Student: The target is thymidylate kinase from Chloroflexota: MNKPASFFITFEGLDGCGKTLQSKRLHEYLKSADRKVLLLHEPGSTPLGEEISRLVKWHNTTDLSPITELFLFNASRAQLVQDTIKPALAEGSIVIVDRFTDSTLVYQGYGRGLDLELIRQVNDIALQGCQADLSILLDIPLEVANLRRKKTSDRFESEKSAFHRKLRAGYLELAENEPERWMVIDGTLEVDIITSIITEKVTLLLETTEE

The starting nanobody, numbered sequentially like the target, is: QVQLQESGGGLVAAGGSLRLSCAASGNTEVIMFTGWYRQAPGKERELVASIDFLDSTAYADSVKGRFTISRDNAKNTVYLAMASLKPEDTAVYYCAAGVELPGYGRLGDEDWYDYWGQGTQVTVSS

This is the structural model for those sequences.
């Protein structure tokens, strides 16, 4: 029996892109193939990270500055990397994370206007030398993202659209700058087709890294 | 595609308990996140509890320690166990499900939820 190679996969994309379903399907597929695989999400996935996630996400209980938010996300990430991601990779497990450092660059950087170099420096500290081997972007046009959320906010639609357009452009720029790490998939494809693309690519990469 | 059906509401004395159920049918694989909302007369709907497919939970401050959300995957059902009920808990309770984990958005933003139940009335008498 060949020893499974460790592999670190992240899923990225706008809200409504379908990344969570696809990450869950990949996890189930790899488990059905008898692989050691973890599915994690950010912020969260450790006891501390879940508390941080609740603190950041509960709208009516906190007024966070953008810098504070950046540190809280990266505190959650630092704990997750130390306690879970690095040990799992060292044991030869596959790790799948739904949103990671690229989300912080896109949302806090391109979206909220924080300095990208600052975000990269903070991300690098939290990573502790860990880096994703494959980052999967499910790319969808804003119009499709809005339809999938099925809510029409008639009088504020243009402000949401401008923000989301910045996010999408940010993701595409990150992917263009690191084509070896990123796989950009047309998120408007049928769910099963996207699943097949992902599972075929991951299987090929795992075979390439195995002895 | 997905239908949600609440049950378990009713009239209960203050200090009592109820357990609400949210049964999902249809294409339930797509459900990643379920929340319980409530709407008291004349008030806006508010999120009281949520649970995702990885069993991460969150609660509104007003119900922490009294309400427990849980799920049973085999039955495609999410539960809200409510204890130490107060007259302030009187509301129509709605189950809602989303197809994506709340990323950088707020937990109470209804835009995260793609499917909604019809609601079940909970009345707590003083």
């Amino acid at each position: 029996m060949n020893k499974p190679a460790s592999f670190f996969i992240t899923f990225e994309g706008l809200d409504g892109c379908g990344k969570t379903l696809q990450s869950k399907r990949l996890h189930e597929y790899l488990k059905s193939a008898d692989r050691k695989v973890l599915l994690l999400h950010e912020p969260g996935s450790t006891p501390l990270g879940e508390e941080i996630s609740r603190l950041v996400k509960w709208h009516n209980t906190t007024d966070l500055s953008p810098i504070t938010e950046l540190f809280l996300f990266n505190a959650s990430r630092a704990q997750l990397v130390q306690d879970t991601i690095k040990p799992a990779l060292a044991e030869g497990s596959i790790v799948i994370v739904d949103r990671f450092t690229d989300s912080t660059l896109v949302y806090q950087g391109y979206g909220r206007g924080l300095d990208l170099e600052l975000i990269r420096q903070v991300n690098d500290i939290a990573l502790q030398g860990c880096q994703a081997d494959l980052s999967i972007l499910l790319d969808i046009p804003l119009e499709v993202a809005n339809l999938r959320r099925k809510k029409t906010s008639d009088r504020f639609e243009s402000e949401k659209s401008a923000f989301h357009r910045k996010l999408r452009a940010g993701y595409l720029e990150l992917a263009e700058n690191e084509p070896e790490r990123w796989m950009v998939i047309d998120g408007t494809l049928e769910v099963d087709i996207i699943t097949s693309i992902i599972t075929e690519k991951v299987t090929l990469l795992l075979e390439t890294t195995e002895e | 595609q997905v239908q949600l059906q609440e049950s378990g509401g009713g009239l209960v004395a203050a200090g009592g308990s109820l357990r609400l159920s949210c049964a999902a049918s249809g294409n339930t694989e797509v459900i990643m996140f379920t929340g319980w909302y409530r709407q008291a007369p004349g008030k806006e709907r508010e999120l009281v509890a949520s649970i995702d497919f990885l069993d991460s939970t969150a609660y509104a401050d007003s119900v922490k320690g009294r309400f427990t959300i849980s799920r049973d995957n085999a039955k495609n059902t999410v539960y809200l166990a409510m204890a130490s009920l107060k007259p302030e808990d009187t509301a129509v309770y709605y189950c809602a499900a989303g197809v994506e984990l709340p990323g950088y958005g707020r937990l109470g933003d209804e835009d995260w939820y793609d499917y909604w139940g019809q609601g079940t009335q909970v009345t707590v008498s003083s």

Tutor: All the structures and binding outcomes we discuss are computed, not measured.

Student: The first mutant has S56W and R106K. Binder Ser56 hydrogen-bonds to target Glu50, while Arg106 bonds to the target's Val56 backbone and rests on Lys57. Is it expected to keep, gain or lose binding?

Tutor: It is likely to gain, and becomes the baseline. Trp56 lies across target Ser45, Thr46, Pro47 and Glu50, while Lys106 only grazes Val56 and Lys57. The broad ring plausibly helps, though neither change is isolated.

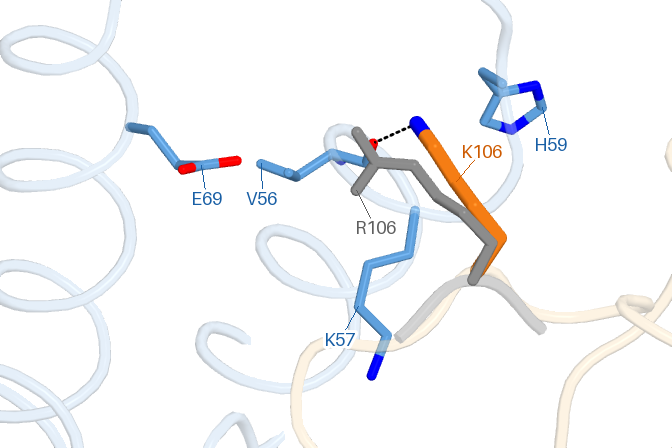
R106K beside target Val56 and Lys57, with the old side chain gray, the new one orange and target residues blue. These views use one predicted model apiece and draw its polar contacts as dashes; the description keeps to bonds found in a majority of the models.

Student: Is reverting with W56S and K106R, plus adding W112K, harmful or helpful? Binder Trp112 sits against target Asp15.

Tutor: Harmful, by prediction. Lys112 forms a salt bridge with Asp15, Arg106 meets target Thr61 and Thr62, and Ser56 regains its Glu50 bond. These apparently cannot replace the tryptophans' packing.

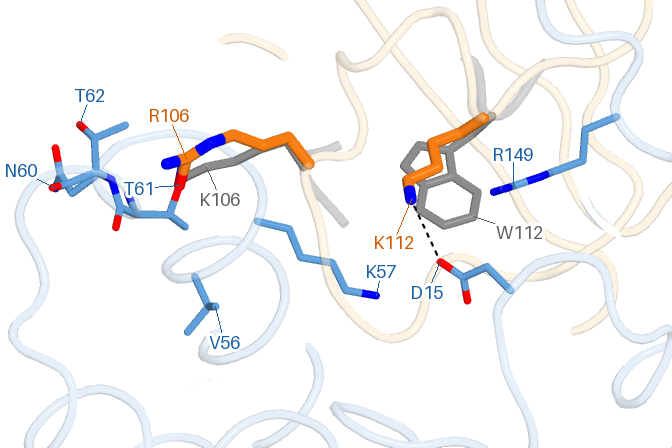
K106R and W112K near target Asp15, Thr61 and Thr62.

Student: Binder Gly103 makes a backbone bond to target Lys57, and Tyr104 contacts target Phe73, Ser103, Thr104 and Tyr107. Would G103M and Y104E, with K106Y at the loosely held lysine, leave binding unaffected?

Tutor: Yes, predicted binding is essentially unaffected, so the baseline stays. Met103 packs against target Phe73, Arg99 and Tyr107, Glu104 bonds to target His164, and Tyr106 to target Asn60. Losing the ring at 104 and placing an acid near Asp15 may offset these gains.

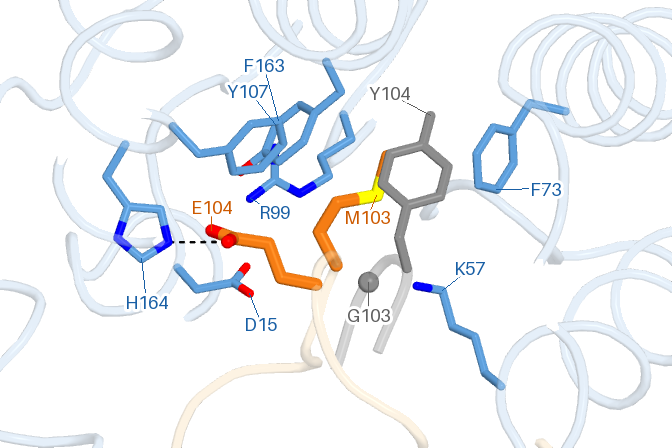
G103M and Y104E near target Arg99, Tyr107 and His164, with the old binder overlaid on the new pose.

Student: Good or bad for binding: D52E, G103D and Y104P? These replace the same glycine and tyrosine, plus binder Asp52, which hydrogen-bonds to target His41.

Tutor: Bad, in the model. Glu52 keeps that bond but nears target Glu50, while Asp103 loses the Lys57 bond and approaches target Asp15. Pro104 touches target Pro43 and Phe73, and binder Glu100 loses its salt bridge to target Lys19. Charge repulsion and a distorted loop could both contribute.

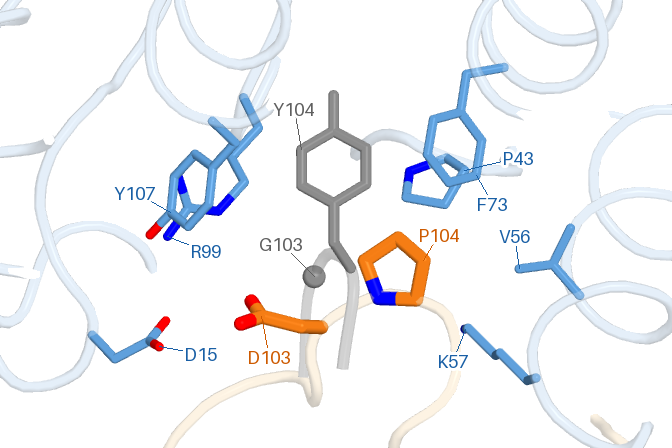
G103D and Y104P near target Asp15, Pro43 and Phe73.

Student: How do M32V, A58K and W112Q affect the bound state? Binder Met32 touches target Thr20, Leu21 and Lys24, Ala58 touches target Trp58, and Trp112 covers Asp15.

Tutor: It is predicted to be greatly destabilised. Lys58 gains a salt bridge to target Glu50, but Val32 retains only Thr20, and Gln112 trades its packing for a backbone bond to target Arg149. Lost packing may outweigh the new polar contacts.

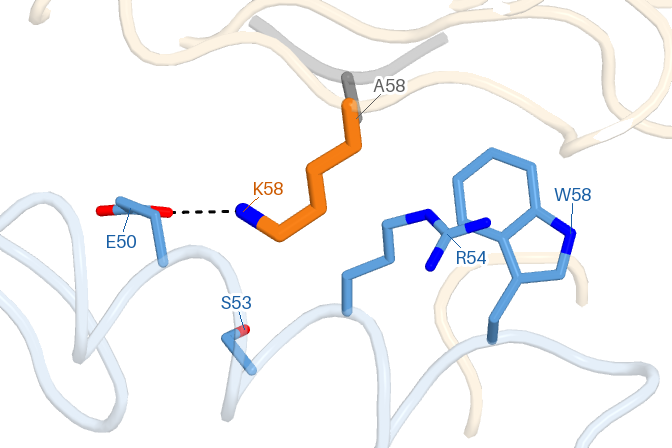
A58K among target Glu50, Ser53, Arg54 and Trp58.

Student: Does combining M32A, G103M and Y104E raise, lower or preserve binding? The old residues face the target's Thr20 region, Lys57 and Phe73 region, respectively.

Tutor: It raises predicted binding, giving a new baseline. Met103 again packs against target Phe73, Arg99 and Tyr107, Glu104 bonds to His164, and both make backbone bonds to Asp15. Ala32 makes little contact, but binder Glu29 and Ile31 gain backbone bonds to target Lys24. Since the same pair is neutral alongside K106Y, alanine may help by letting CDR1 settle against the target.

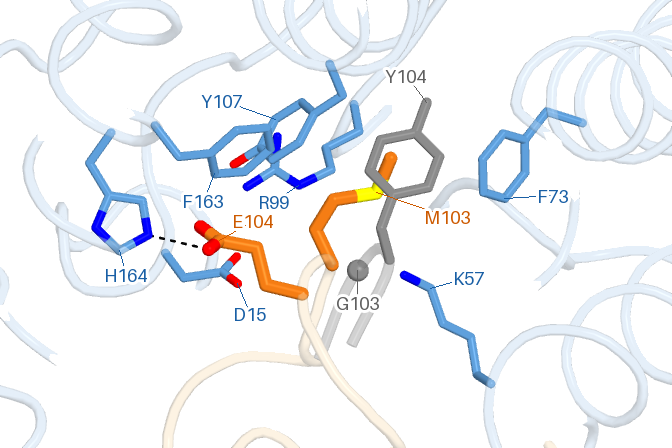
G103M and Y104E near target Asp15, Phe73 and His164, with the old binder overlaid on the new pose.

Student: What should I expect from S50W, F53S and L107P? Binder Ser50 has no lasting contact, Phe53 nestles among target Thr20, Lys24, Leu39 and His41, and Leu107 pairs backbones with target Lys57.

Tutor: A large predicted loss of binding. Trp50 reaches target Trp58, but Ser53 merely brushes Lys24. Pro107 still touches Lys57 but loses the backbone bond, as proline has no amide hydrogen. Either loss could matter.

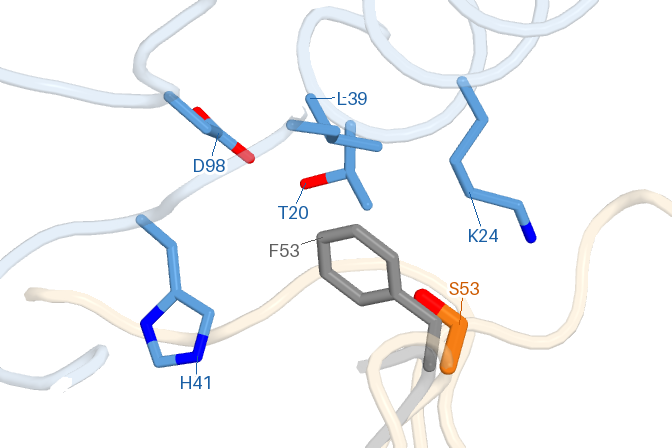
F53S near target Thr20, Lys24, Leu39 and His41.

Student: Do F53V and K106R help or harm the complex? Phe53 fills that same patch, and binder Lys106 now bonds to the backbones of target Val56 and His59.

Tutor: They are predicted to harm it. Val53 reaches only target Lys24, and Arg106 rests on Lys57 without those bonds. Valine is hydrophobic, but probably too short to span the patch.

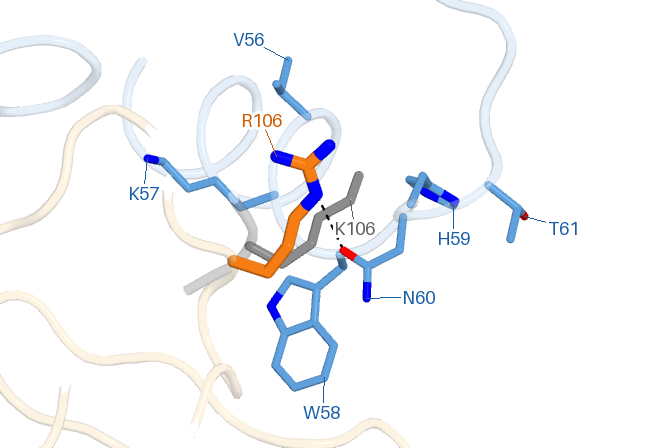
K106R beside target Val56, Lys57 and His59.

Student: Is binding unaffected by W56D, E104Y and G108Y? Binder Trp56 covers the target's Pro47 region, Glu104 bonds to target Asp15 and His164, and Gly108 has no stable partner.

Tutor: No, it is expected to drop. Asp56 bonds to target His41 and Ser45 but sits near the negative Glu50. Tyr104 bonds to target Glu69 and Arg112, and Tyr108 to target Asn60. These bonds seemingly fail to repay what the old residues provide.

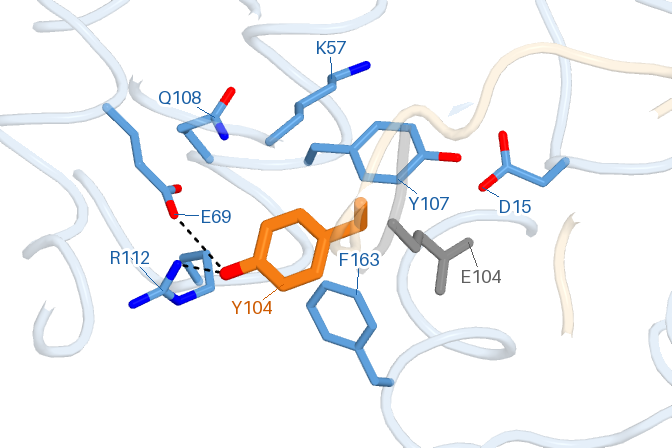
E104Y near target Glu69, Tyr107 and Arg112.

Student: Are F53D, W56S and W112A good or bad? These binder rings cover the target's Leu39 patch, its Pro47 region, and its Asp15 and Arg149.

Tutor: Very bad for predicted binding. Asp53 forms a salt bridge with target Lys24, Ser56 touches only Glu50, and Ala112 skims target Lys151. Stripping away so much aromatic surface is the likely cause.

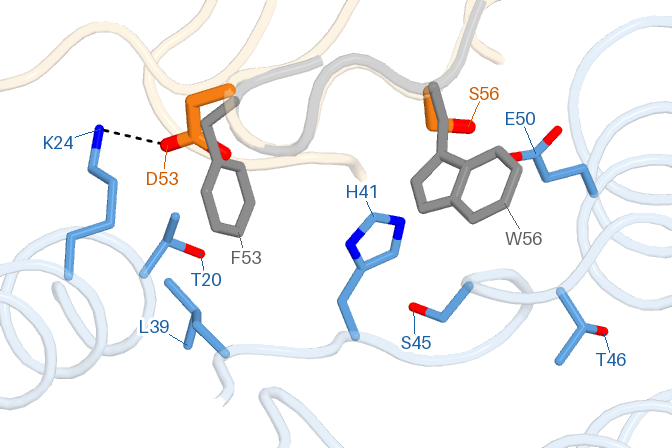
F53D and W56S near target Lys24, His41 and Glu50.

Student: What do A32Y, W56H and K106E do to the bound state? Binder Ala32 lightly touches target Thr20 and Lys24, Trp56 lies over Pro47, and Lys106 holds the target loop around Lys57.

Tutor: They strongly destabilise it in the prediction. No reliable bound arrangement emerges, so contacts cannot tell us why.

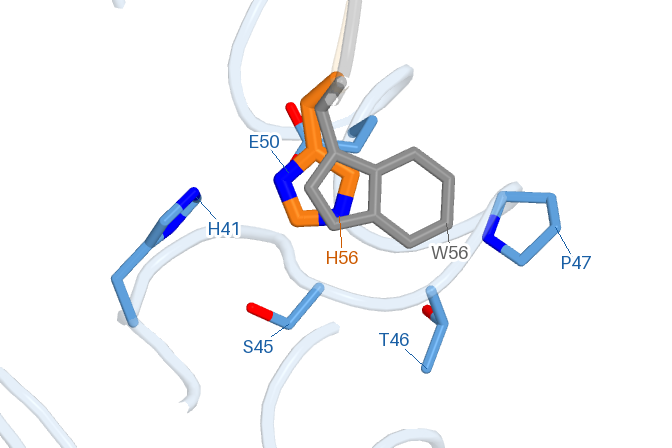
W56H near target Pro47 and Glu50, with the mutant overlaid on the earlier design's pose.

Student: Do E29I and K106W raise, lower or preserve binding? Binder Glu29 leans on target Leu21 and forms a salt bridge with Arg25, while Lys106 bonds to target Val56 and His59.

Tutor: They lower computed binding sharply. Ile29 keeps only the backbone bond to target Lys24, and Trp106 lies on target Lys57 and Trp58 without the lysine's bonds. Both sites lose polar interactions, which may explain the drop.

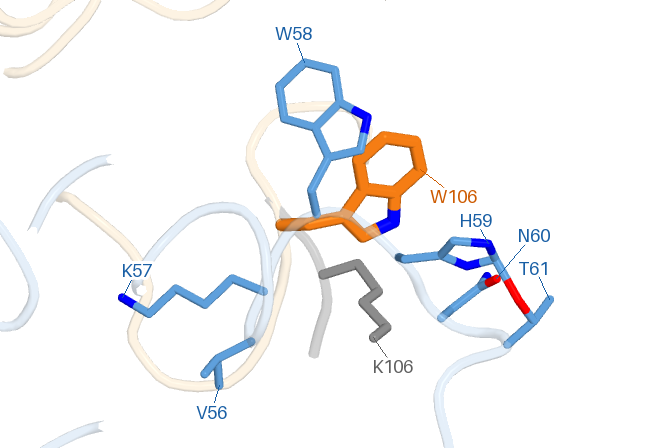
K106W beside target Lys57 and Trp58.

Student: Would F53Y, L54T and W56F keep, gain or lose binding? Binder Leu54 lies along target Leu39, Leu40 and His41, with Phe53 and Trp56 on their usual patches.

Tutor: They are likely to lose a great deal. Tyr53 keeps its packing and adds a bond to target Asp98, but Thr54 retains only His41, and Phe56 only Glu50. The reduced coverage suggests that reach matters, even when one aromatic replaces another.

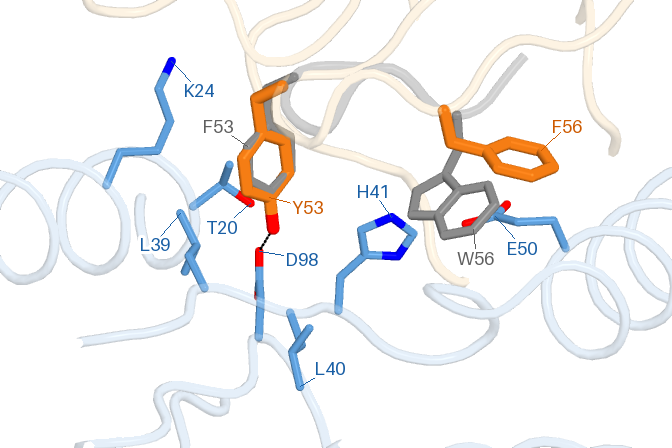
F53Y and W56F near target His41, Glu50 and Asp98.

Student: Are A58Q, V99E and K106Y harmful or helpful? Binder Ala58 touches target Trp58, Val99 grazes target Thr20, and Lys106 holds the Lys57 loop.

Tutor: Helpful, by prediction, and this becomes the baseline. Gln58 bonds to both the backbone and side chain of target Glu50 and rests on Arg54 and Trp58. Tyr106 lies along target Lys57, His59 and Asn60, bonding to Asn60, while Glu99 still hardly meets Thr20. The contacts point to positions 58 and 106, though neither is tested alone.

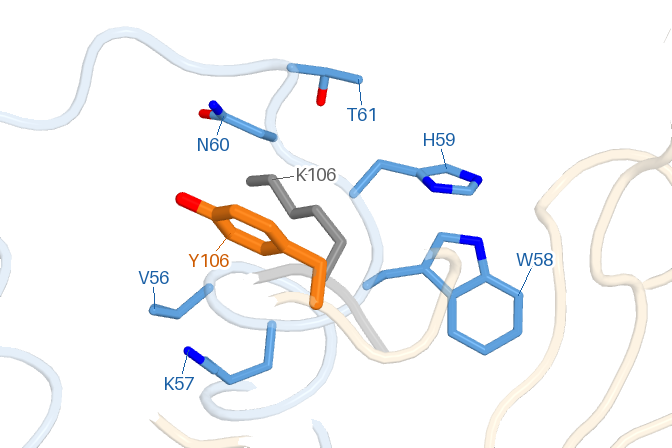
K106Y beside target Lys57, His59 and Asn60.

Student: Would L54G, M103L and G105R leave binding as it is? Binder Leu54 covers target Leu39 to His41, Met103 packs against target Arg99 and Tyr107, and both Met103 and Gly105 make backbone bonds to target Lys57.

Tutor: No, modelled binding falls steeply. Gly54 loses steady contact, Leu103 still packs but gives up its Lys57 bond, and Arg105 loses its own while approaching the positive target Lys160. Lost packing, lost bonds and repulsion may all contribute.

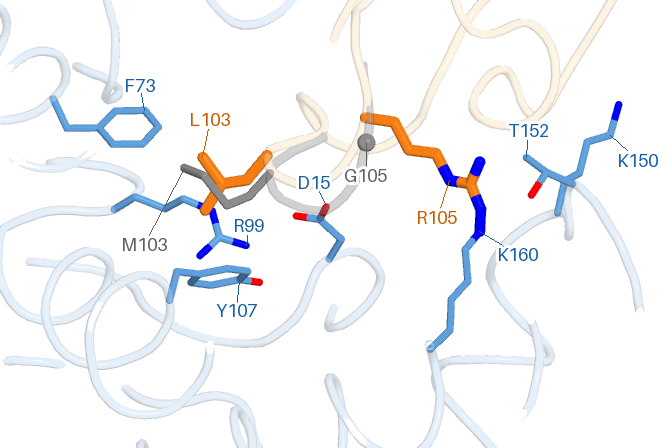
M103L and G105R near target Arg99, Tyr107 and Lys160.

Student: Which design is best overall?

Tutor: The one carrying M32A, S56W, A58Q, V99E, G103M, Y104E and R106Y relative to the start. It is predicted to bind far better, with a confidently modelled interface: QVQLQESGGGLVAAGGSLRLSCAASGNTEVIAFTGWYRQAPGKERELVASIDFLDWTQYADSVKGRFTISRDNAKNTVYLAMASLKPEDTAVYYCAAGEELPMEGYLGDEDWYDYWGQGTQVTVSS

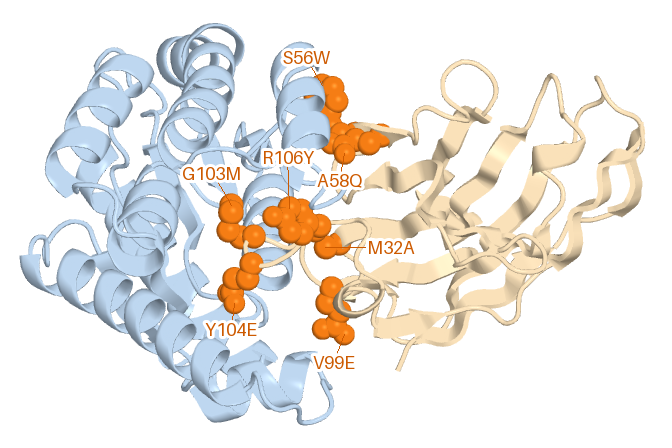
The final complex, with the target pale blue, the binder pale orange and side chains that differ from the start as orange spheres.

Student: What does this target want from a binder?

Tutor: The predictions favor broad hydrophobic coverage from CDR2: Phe53 and Leu54 around target Leu39 and His41, and Trp56 over Pro47, with a neutral Gln58 bonding to target Glu50. In CDR1, they favor a small residue at 32 and Glu29 paired with target Arg25.

In CDR3, they favor Glu100 beside target Lys19, Met103 and Glu104 together near target Tyr107, and Trp112 against target Asp15 and Arg149. The target's Lys57 loop is held by backbone bonds and a side chain at 106 that both packs and hydrogen-bonds.

Because the changes come in groups, individual preferences remain inferences. Still, the predictions argue against shrinking binder positions 53, 54, 56 or 112, putting proline at 104 or 107, or trading broad packing for a lone salt bridge.